User: My target is CsgH, a chaperone of curli-like amyloid fiber formation from Desulfocurvibacter africanus, or possibly one domain of it.

Target sequence: MQGKLVSTTRDGLLHVQAVCVSKLQGRVSYELQVCKRGAGGVASSRQAGAKLALVGETPLADLRLSVGSKDVLSVVLRLRMDGHVASAELIHP

Starting nanobody: QVQLVESGGGLVQAGGSLRLSCAASGSTISGYDMGWYRQAPGKQRELVAAITDNGNTEYADSVKGRFTLSRDNAKNTVYLQMNSLKPEDTAVYYCNVFSADEYWGQGTQVTVSS

Here is the predicted structure of the unmutated complex.
């Protein structure tokens, strides 16, 4: 089981998709932690949930985050399925 | 806070059928994946069937072709139709909402006699 974070930037928004990649089907729980640092200070948020994971890729969440030219943003994905854990991280830019 | 109530269990002869219901209250099940688990004495709880928020289903190999899971979001309820029951299907059956917090009902006993 692996976590995957995919991002694209459009019109000042960072679109981040969190994905579970699994060889087994089952319940996956996830946590997303977002931290943004910029001229206005530091902001953070946390989102959690669970989905039925299928063999292959399963979308977990889709985030739309505002980002300025001087902002540094990190997204950490943590997954759990049947006692196995995985993580992925994305840093923007 | 969601509350789940399972019903429809009972004693049935091998080859028979039962229909389990899981009624949810306190919150809508719309937008959530749902699952049925079972636990036999001395064994770990196992996922038997799951249904996505848009109606796609998956089944454990041991029940494929015999069990059918469906959802009725308007009635806030999921159903497990169990056909061709075998003694190995004997267990307490639990309904579950897939969310950050786990929500479990009390379960319903299914007993299949030979």
């Amino acid at each position: 089981m692996q976590g995957k974070l995919v991002s694209t930037t459009r019109d000042g928004l960072l679109h981040v998709q969190a994905v579970c990649v699994s060889k087994l089907q089952g319940r996956v729980s996830y946590e997303l932690q977002v931290c943004k640092r910029g001229a206005g200070g530091v902001a953070s948020s946390r989102q959690a949930g669970a989905k039925l994971a299928l063999v292959g890729e399963t979308p977990l969440a889709d985030l739309r985050l505002s980002v300025g030219s001087k902002d540094v943003l990190s997204v950490v994905l943590r997954l759990r399925m049947d006692g196995h854990v995985a993580s992925a991280e994305l840093i923007h830019p | 806070q969601v509350q789940l109530v399972e019903s429809g269990g009972g004693l049935v002869q091998a080859g028979g059928s039962l229909r389990l219901s899981c009624a949810a209250s306190g919150s809508t099940i719309s937008g959530y994946d749902m699952g049925w688990y079972r636990q036999a004495p001395g064994k770990q709880r196992e996922l038997v069937a799951a249904i996505t928020d848009n109606g796609n289903t998956e089944y454990a190999d041991s029940v494929k072709g015999r069990f059918t899971l469906s959802r009725d979001n308007a009635k806030n309820t999921v159903y497990l139709q169990m056909n061709s029951l075998k003694p190995e299907d004997t267990a307490v059956y639990y309904c579950n909402v897939f969310s950050a917090d786990e929500y479990w009902g009390q379960g319903t006993q299914v007993t299949v006699s030979s």

Where is the binding site?

Model: It covers the target's strand residues G26, R27 and A48 through L52, plus loop residues Q25 and L54. Numbering is sequential along each chain, with no antibody scheme. All structures and outcomes here are computed, so experiments might disagree.

In the binder's CDR1, D33 pairs with target K51. In CDR2, A50 and E58 lie against target L52. In CDR3, F98 spans target R27, A50, K51 and L52, while S99 and E102 engage target R27 and A100 meets target A48.

User: Which binds more strongly, D53→S + F98→L or the starting baseline?

Model: The baseline, by a large predicted margin. Binder D53 only grazes target K51, whereas F98 lies at the center of the site. Losing its broad aromatic face is the likelier problem, but the changes come together and the mutant has no reliable pose.

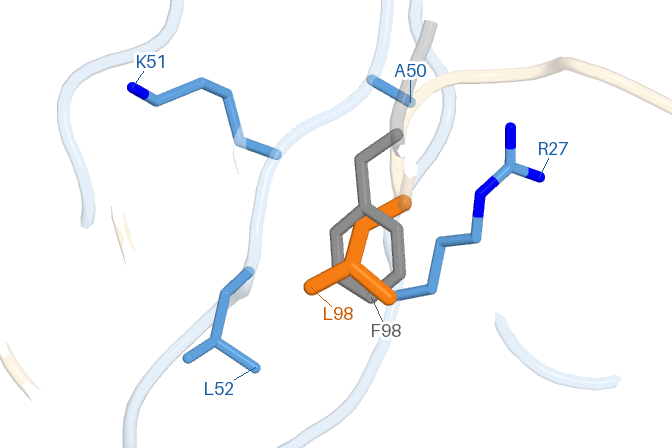
F98→L overlaid on the baseline pose near target R27, A50, K51 and L52, with the old side chain gray, the new orange and the target blue. Only one of the repeated predictions is pictured each time, with dashes for its possible hydrogen bonds; only those that persist from model to model count as bonds in the text.

User: Does A50→W + A100→F improve recognition of the target?

Model: No, predicted recognition is far worse. These binder alanines rest against target L52 and A48, respectively. Bulky rings may not fit where methyl groups do, though the mutant cannot be placed well enough to confirm crowding.

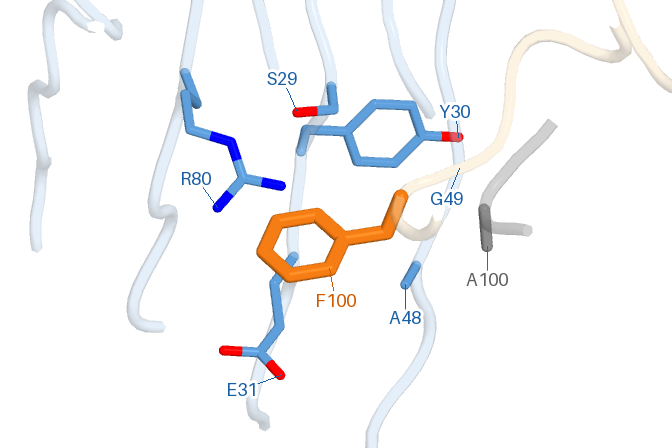
A100→F with target S29, Y30, E31, A48, G49 and R80.

User: Does T28→S + S99→G sacrifice binding strength?

Model: Yes, a large loss is predicted, with no dependable pose. Binder T28 in CDR1 has no steady contact, while S99 makes a backbone hydrogen bond to target R27. Glycine could still make that bond, but its flexibility may loosen CDR3.

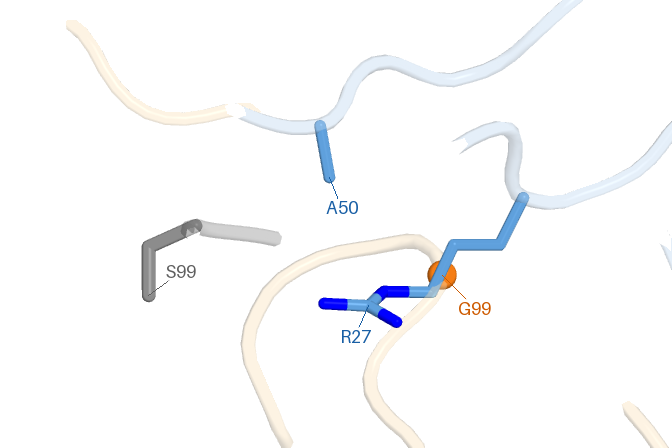
S99→G overlaid on the baseline pose beside target R27 and A50.

User: Could you check whether D33→Q + D53→N gives the target a stronger partner?

Model: It gives a much weaker one in the predictions, with uncertain placement. Binder D33 forms a salt bridge with target K51 and a hydrogen bond to the L52 backbone, and binder D53 brushes that same lysine. Two neutral amides plausibly remove the attraction to its positive charge.

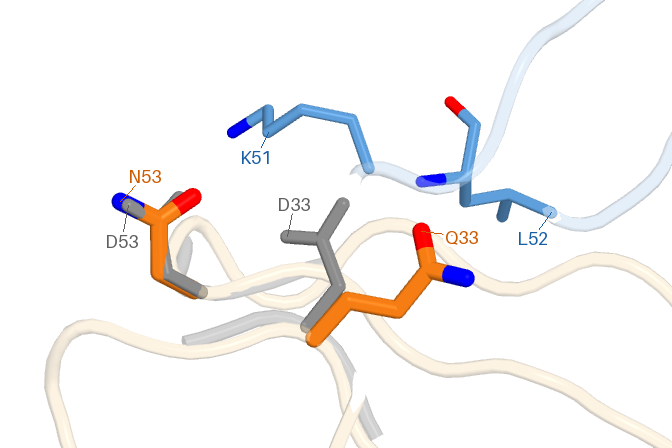
D33→Q + D53→N overlaid on the baseline pose beside target K51 and L52.

User: Any binding benefit from V97→L?

Model: Neither benefit nor harm is predicted, so the baseline keeps valine. Neither side chain makes steady target contact from this CDR3 position, which may explain why the extra carbon is tolerated.

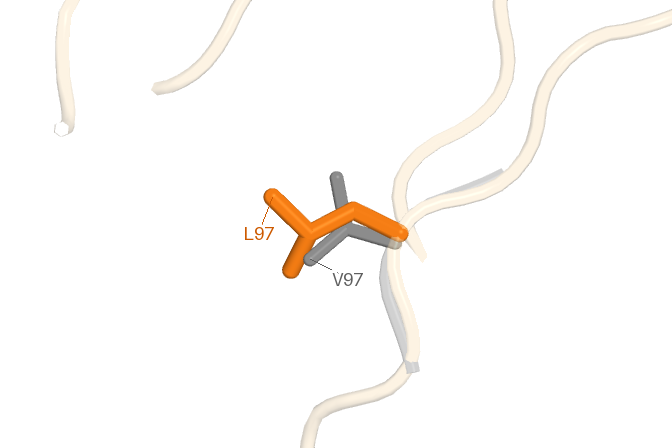
V97→L, with no target residue close enough to draw.

User: How does F98→Q + S99→E rank against the baseline?

Model: The baseline is predicted to bind far more strongly. Glutamine replaces the binder's central ring with a flexible polar group, probably giving up packing. Glutamate adds negative charge near target R27, but no trustworthy pose shows them pairing.

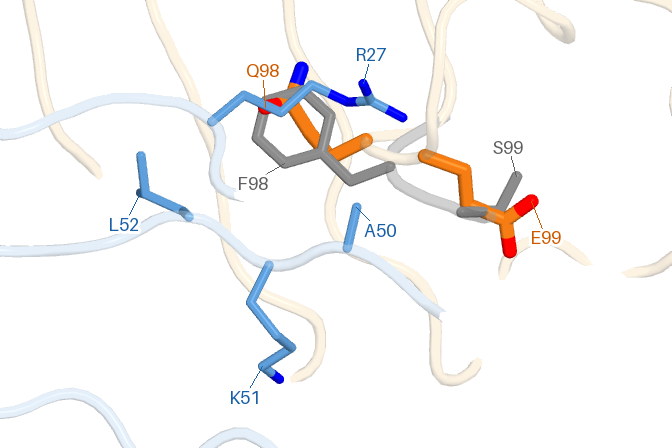
F98→Q + S99→E overlaid on the baseline pose with target R27, A50, K51 and L52.

User: Is the target recognized better with F98→Y + S99→F?

Model: No, computed recognition falls sharply, and the pose is unresolved. Binder position 98 stays aromatic but gains a hydroxyl, while the serine bonded to target R27 becomes a large ring. Either could crowd the target's strands.

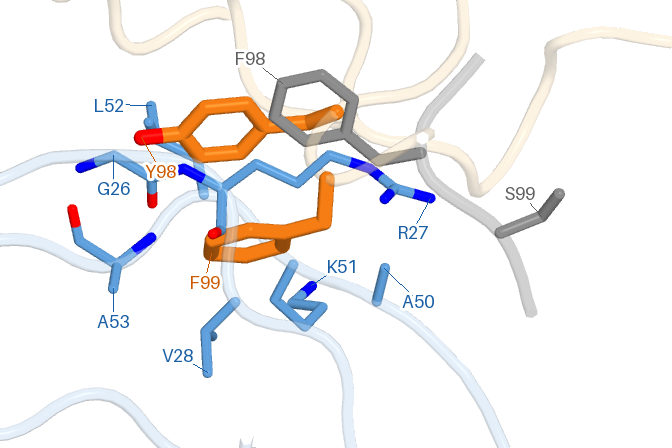
F98→Y + S99→F overlaid on the baseline pose with target G26 to V28 and A50 to A53.

User: Does D33→Q + E58→Q cost binding strength?

Model: Yes, the expected cost is large. The binder loses the charge facing target K51 and another beside target Q25, L52 and L54. The missing salt bridge is a reasonable suspect, but the mutant's contacts are uncertain and neither change is isolated.

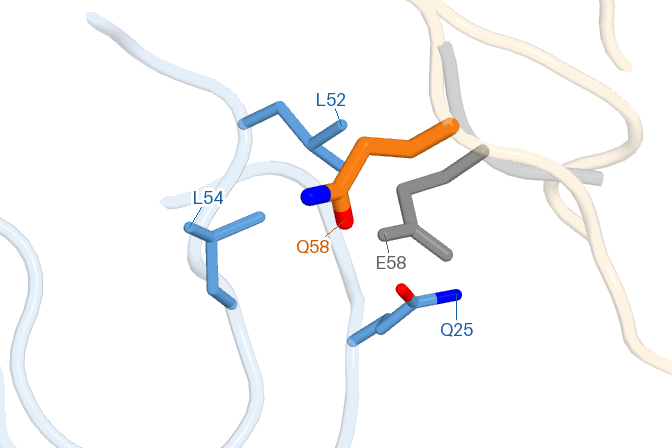
E58→Q with target Q25, L52 and L54.

User: Would F98→W alone make a stronger partner?

Model: No, a far weaker one is predicted, with no settled pose. Aromatic character alone is therefore insufficient. The surface formed by target R27, A50, K51 and L52 seems to suit phenylalanine's size and shape better than tryptophan's double ring.

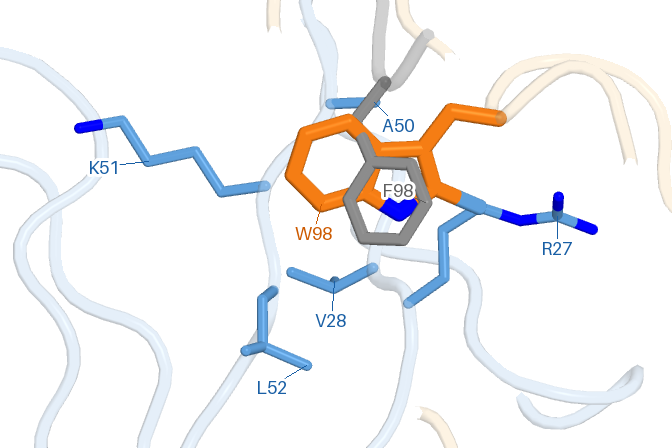
F98→W with target R27, V28, A50, K51 and L52.

User: Any gain from N96→Y + S99→L?

Model: None, the pair is a major predicted liability. Binder N96 only skims target R27, where S99 makes its backbone bond. Enlarging both may disturb how CDR3 meets that arginine, although no reliable pose is available to check.

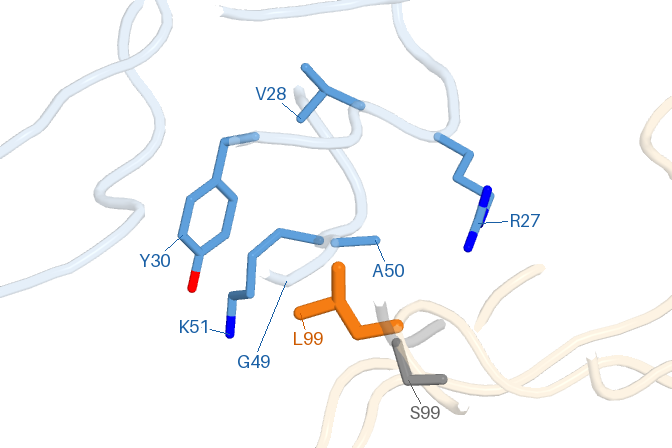
S99→L overlaid on the baseline pose with target R27, V28, Y30 and G49 to K51.

User: Which is stronger, D33→L + S99→G or the baseline?

Model: The baseline is far ahead in predicted binding. Leucine cannot reproduce binder D33's polar contacts with target K51 and L52, and glycine may slacken the loop at target R27. Either could explain why the mutant finds no convincing placement.

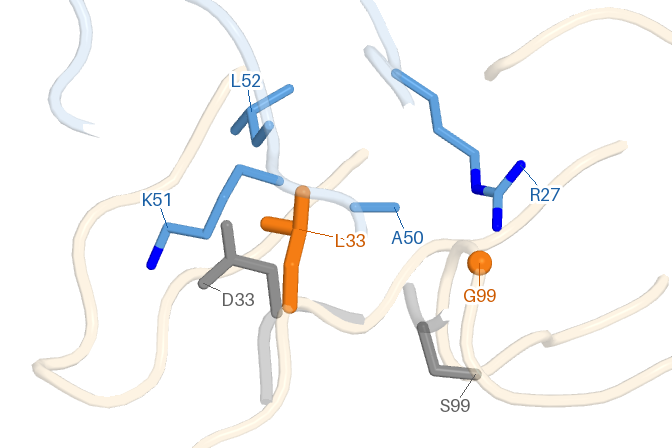
D33→L + S99→G overlaid on the baseline pose with target R27, A50, K51 and L52.

User: Does A100→V improve recognition?

Model: No, modelled recognition worsens greatly. Binder A100 sits against target A48, and just two added methyl groups leave the pose in doubt. That suggests a close fit with little room for branching.

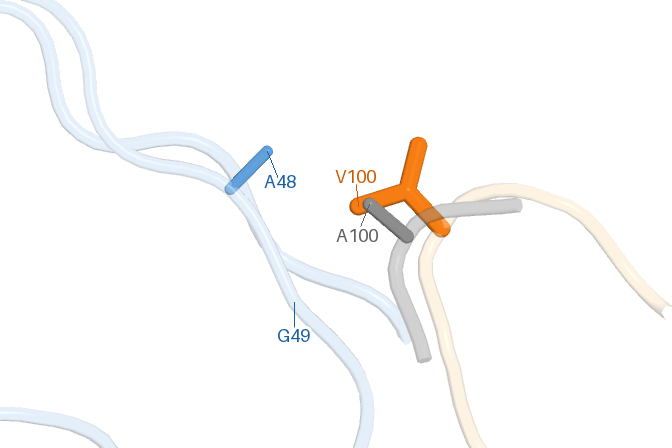
A100→V with target A48 and G49.

User: Does N56→R + Y59→F give up binding strength?

Model: No, predicted strength improves, and this mutant becomes the baseline. In the binder's CDR2, N56 has no steady contact, but R56 reaches target L54, perhaps laying its long hydrocarbon stem against the leucine. Binder position 59 grazes target Q25 with either ring. The new contact is a plausible cause, though the changes are not separated.

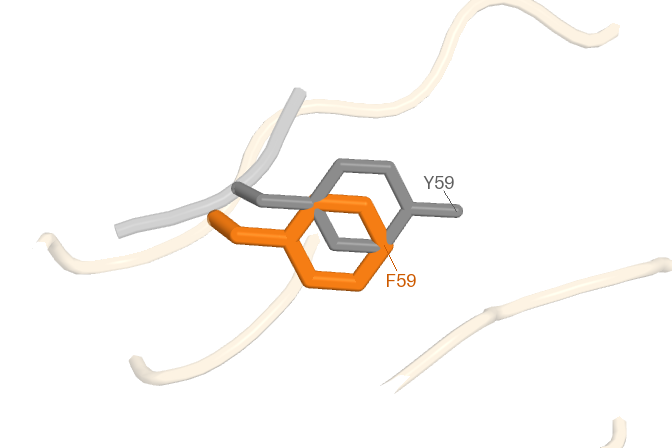
Y59→F, with no target residue near enough to draw.

User: Does T28→S + F59→Y + S99→G give the target a stronger partner than this baseline?

Model: No, a much weaker one is expected, with no reliable pose. Binder position 59, lightly touching target Q25, reverts to tyrosine. The other two changes already fare badly together, possibly by loosening CDR3 at target R27, so this says little about the reversion.

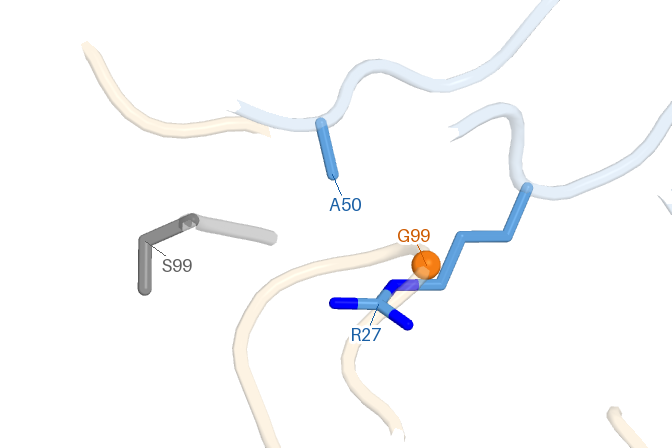
S99→G superimposed on the baseline pose near target R27 and A50.

User: Any binding benefit from S30→K + V97→M + E102→D?

Model: Yes, a predicted benefit, and all three join the baseline. Binder position 30 has no steady contact before or after, and M97 loses the faint touch V97 has by now with target R27. Binder D102 keeps the salt bridge to that arginine with a shorter side chain. These contacts do not explain the gain.

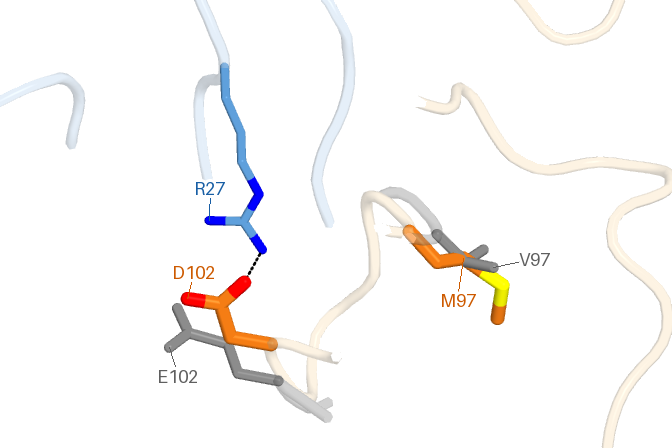
E102→D + V97→M with target R27.

User: Where does A100→T rank against the baseline?

Model: Far below it in predicted binding. Threonine still rests on target A48, so the contacts alone do not account for the drop. Like valine, it branches right beside the backbone, which may strain a fit suited to alanine.

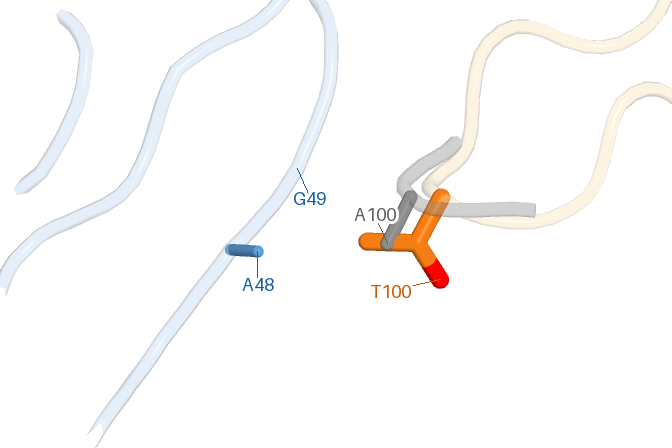
A100→T with target A48 and G49.

User: Does D33→Q + S99→W + A100→W confer better recognition?

Model: No, predicted recognition is much poorer, and the pose is unclear. The binder loses its charge at target K51 and gains two very large rings where small residues meet target R27 and A48. Any of the three could contribute.

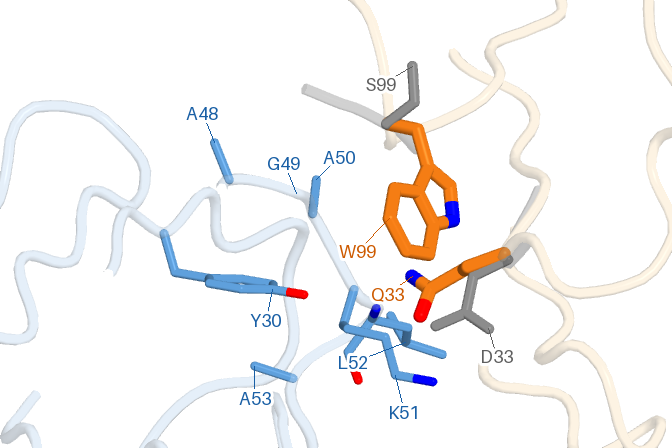
S99→W + D33→Q overlaid on the baseline pose with target Y30 and A48 to A53.

User: Is binding strength sacrificed with E58→M?

Model: No, computed strength improves, making this the new baseline. Binder E58 lies against target Q25, L52 and L54, while methionine keeps only Q25 and L52. An uncharged, greasy side chain probably suits the leucine surface better than a carboxylate, which is costly to shield from water.

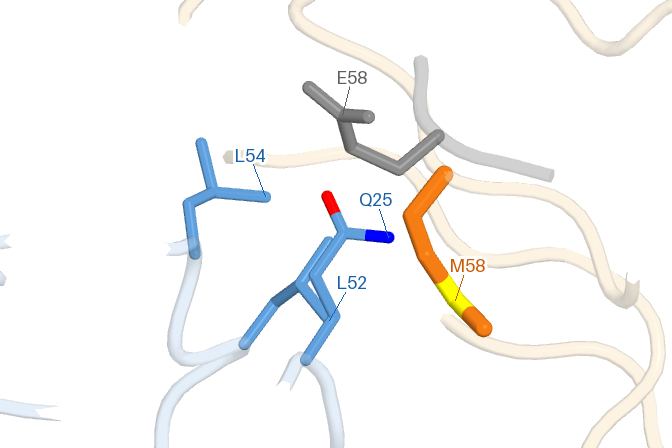
E58→M with target Q25, L52 and L54.

User: Would S99→T offer the target a stronger partner?

Model: No, an equivalent one is predicted, so serine stays. The backbone hydrogen bond to target R27 persists, suggesting that another small hydroxyl-bearing residue can preserve the loop's shape.

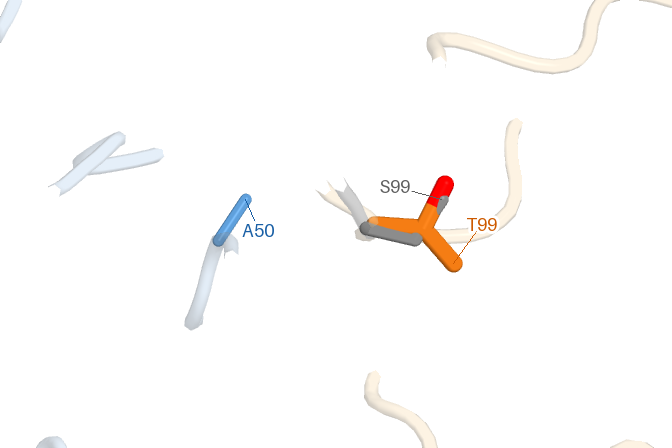
S99→T with target A50.

User: Which design is best overall?

Model: The one carrying S30→K + N56→R + E58→M + Y59→F + V97→M + E102→D. It is predicted to bind far better than the start, with a confidently modelled interface.

Final sequence: QVQLVESGGGLVQAGGSLRLSCAASGSTIKGYDMGWYRQAPGKQRELVAAITDNGRTMFADSVKGRFTLSRDNAKNTVYLQMNSLKPEDTAVYYCNMFSADDYWGQGTQVTVSS

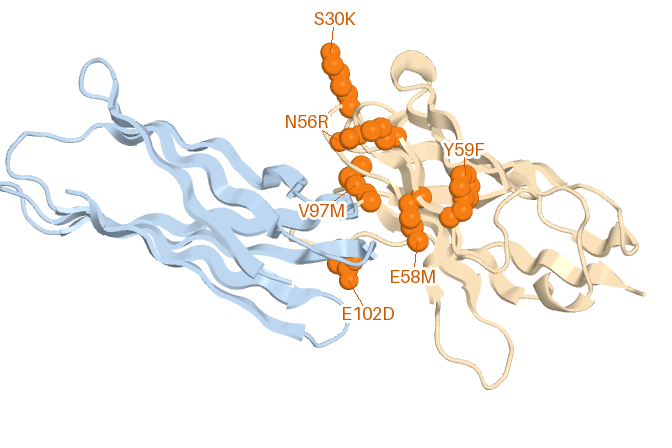
The final complex, with the target pale blue, the binder pale orange and side chains that differ from the start as orange spheres.

User: What does this target want from a binder?

Model: The predictions favor a closely fitted CDR3: phenylalanine at 98 across target R27, A50, K51 and L52, serine or threonine at 99 for the backbone bond to target R27, alanine at 100 against target A48, and an acid at 102 to pair with target R27.

In CDR1 they favor keeping D33, although it is never changed alone. In the final model it touches target K51 and bonds to the L52 backbone, but its earlier salt bridge is not evident. In CDR2 they favor largely nonpolar packing, with binder A50, T52 and M58 around target L52, and binder R56 reaching target L54.

They argue most directly against tryptophan at binder position 98 and valine or threonine at 100. From combined changes only, they also disfavor the other replacements tried at 98, losing the acid at 33, and glycine, glutamate or bulky residues at 99.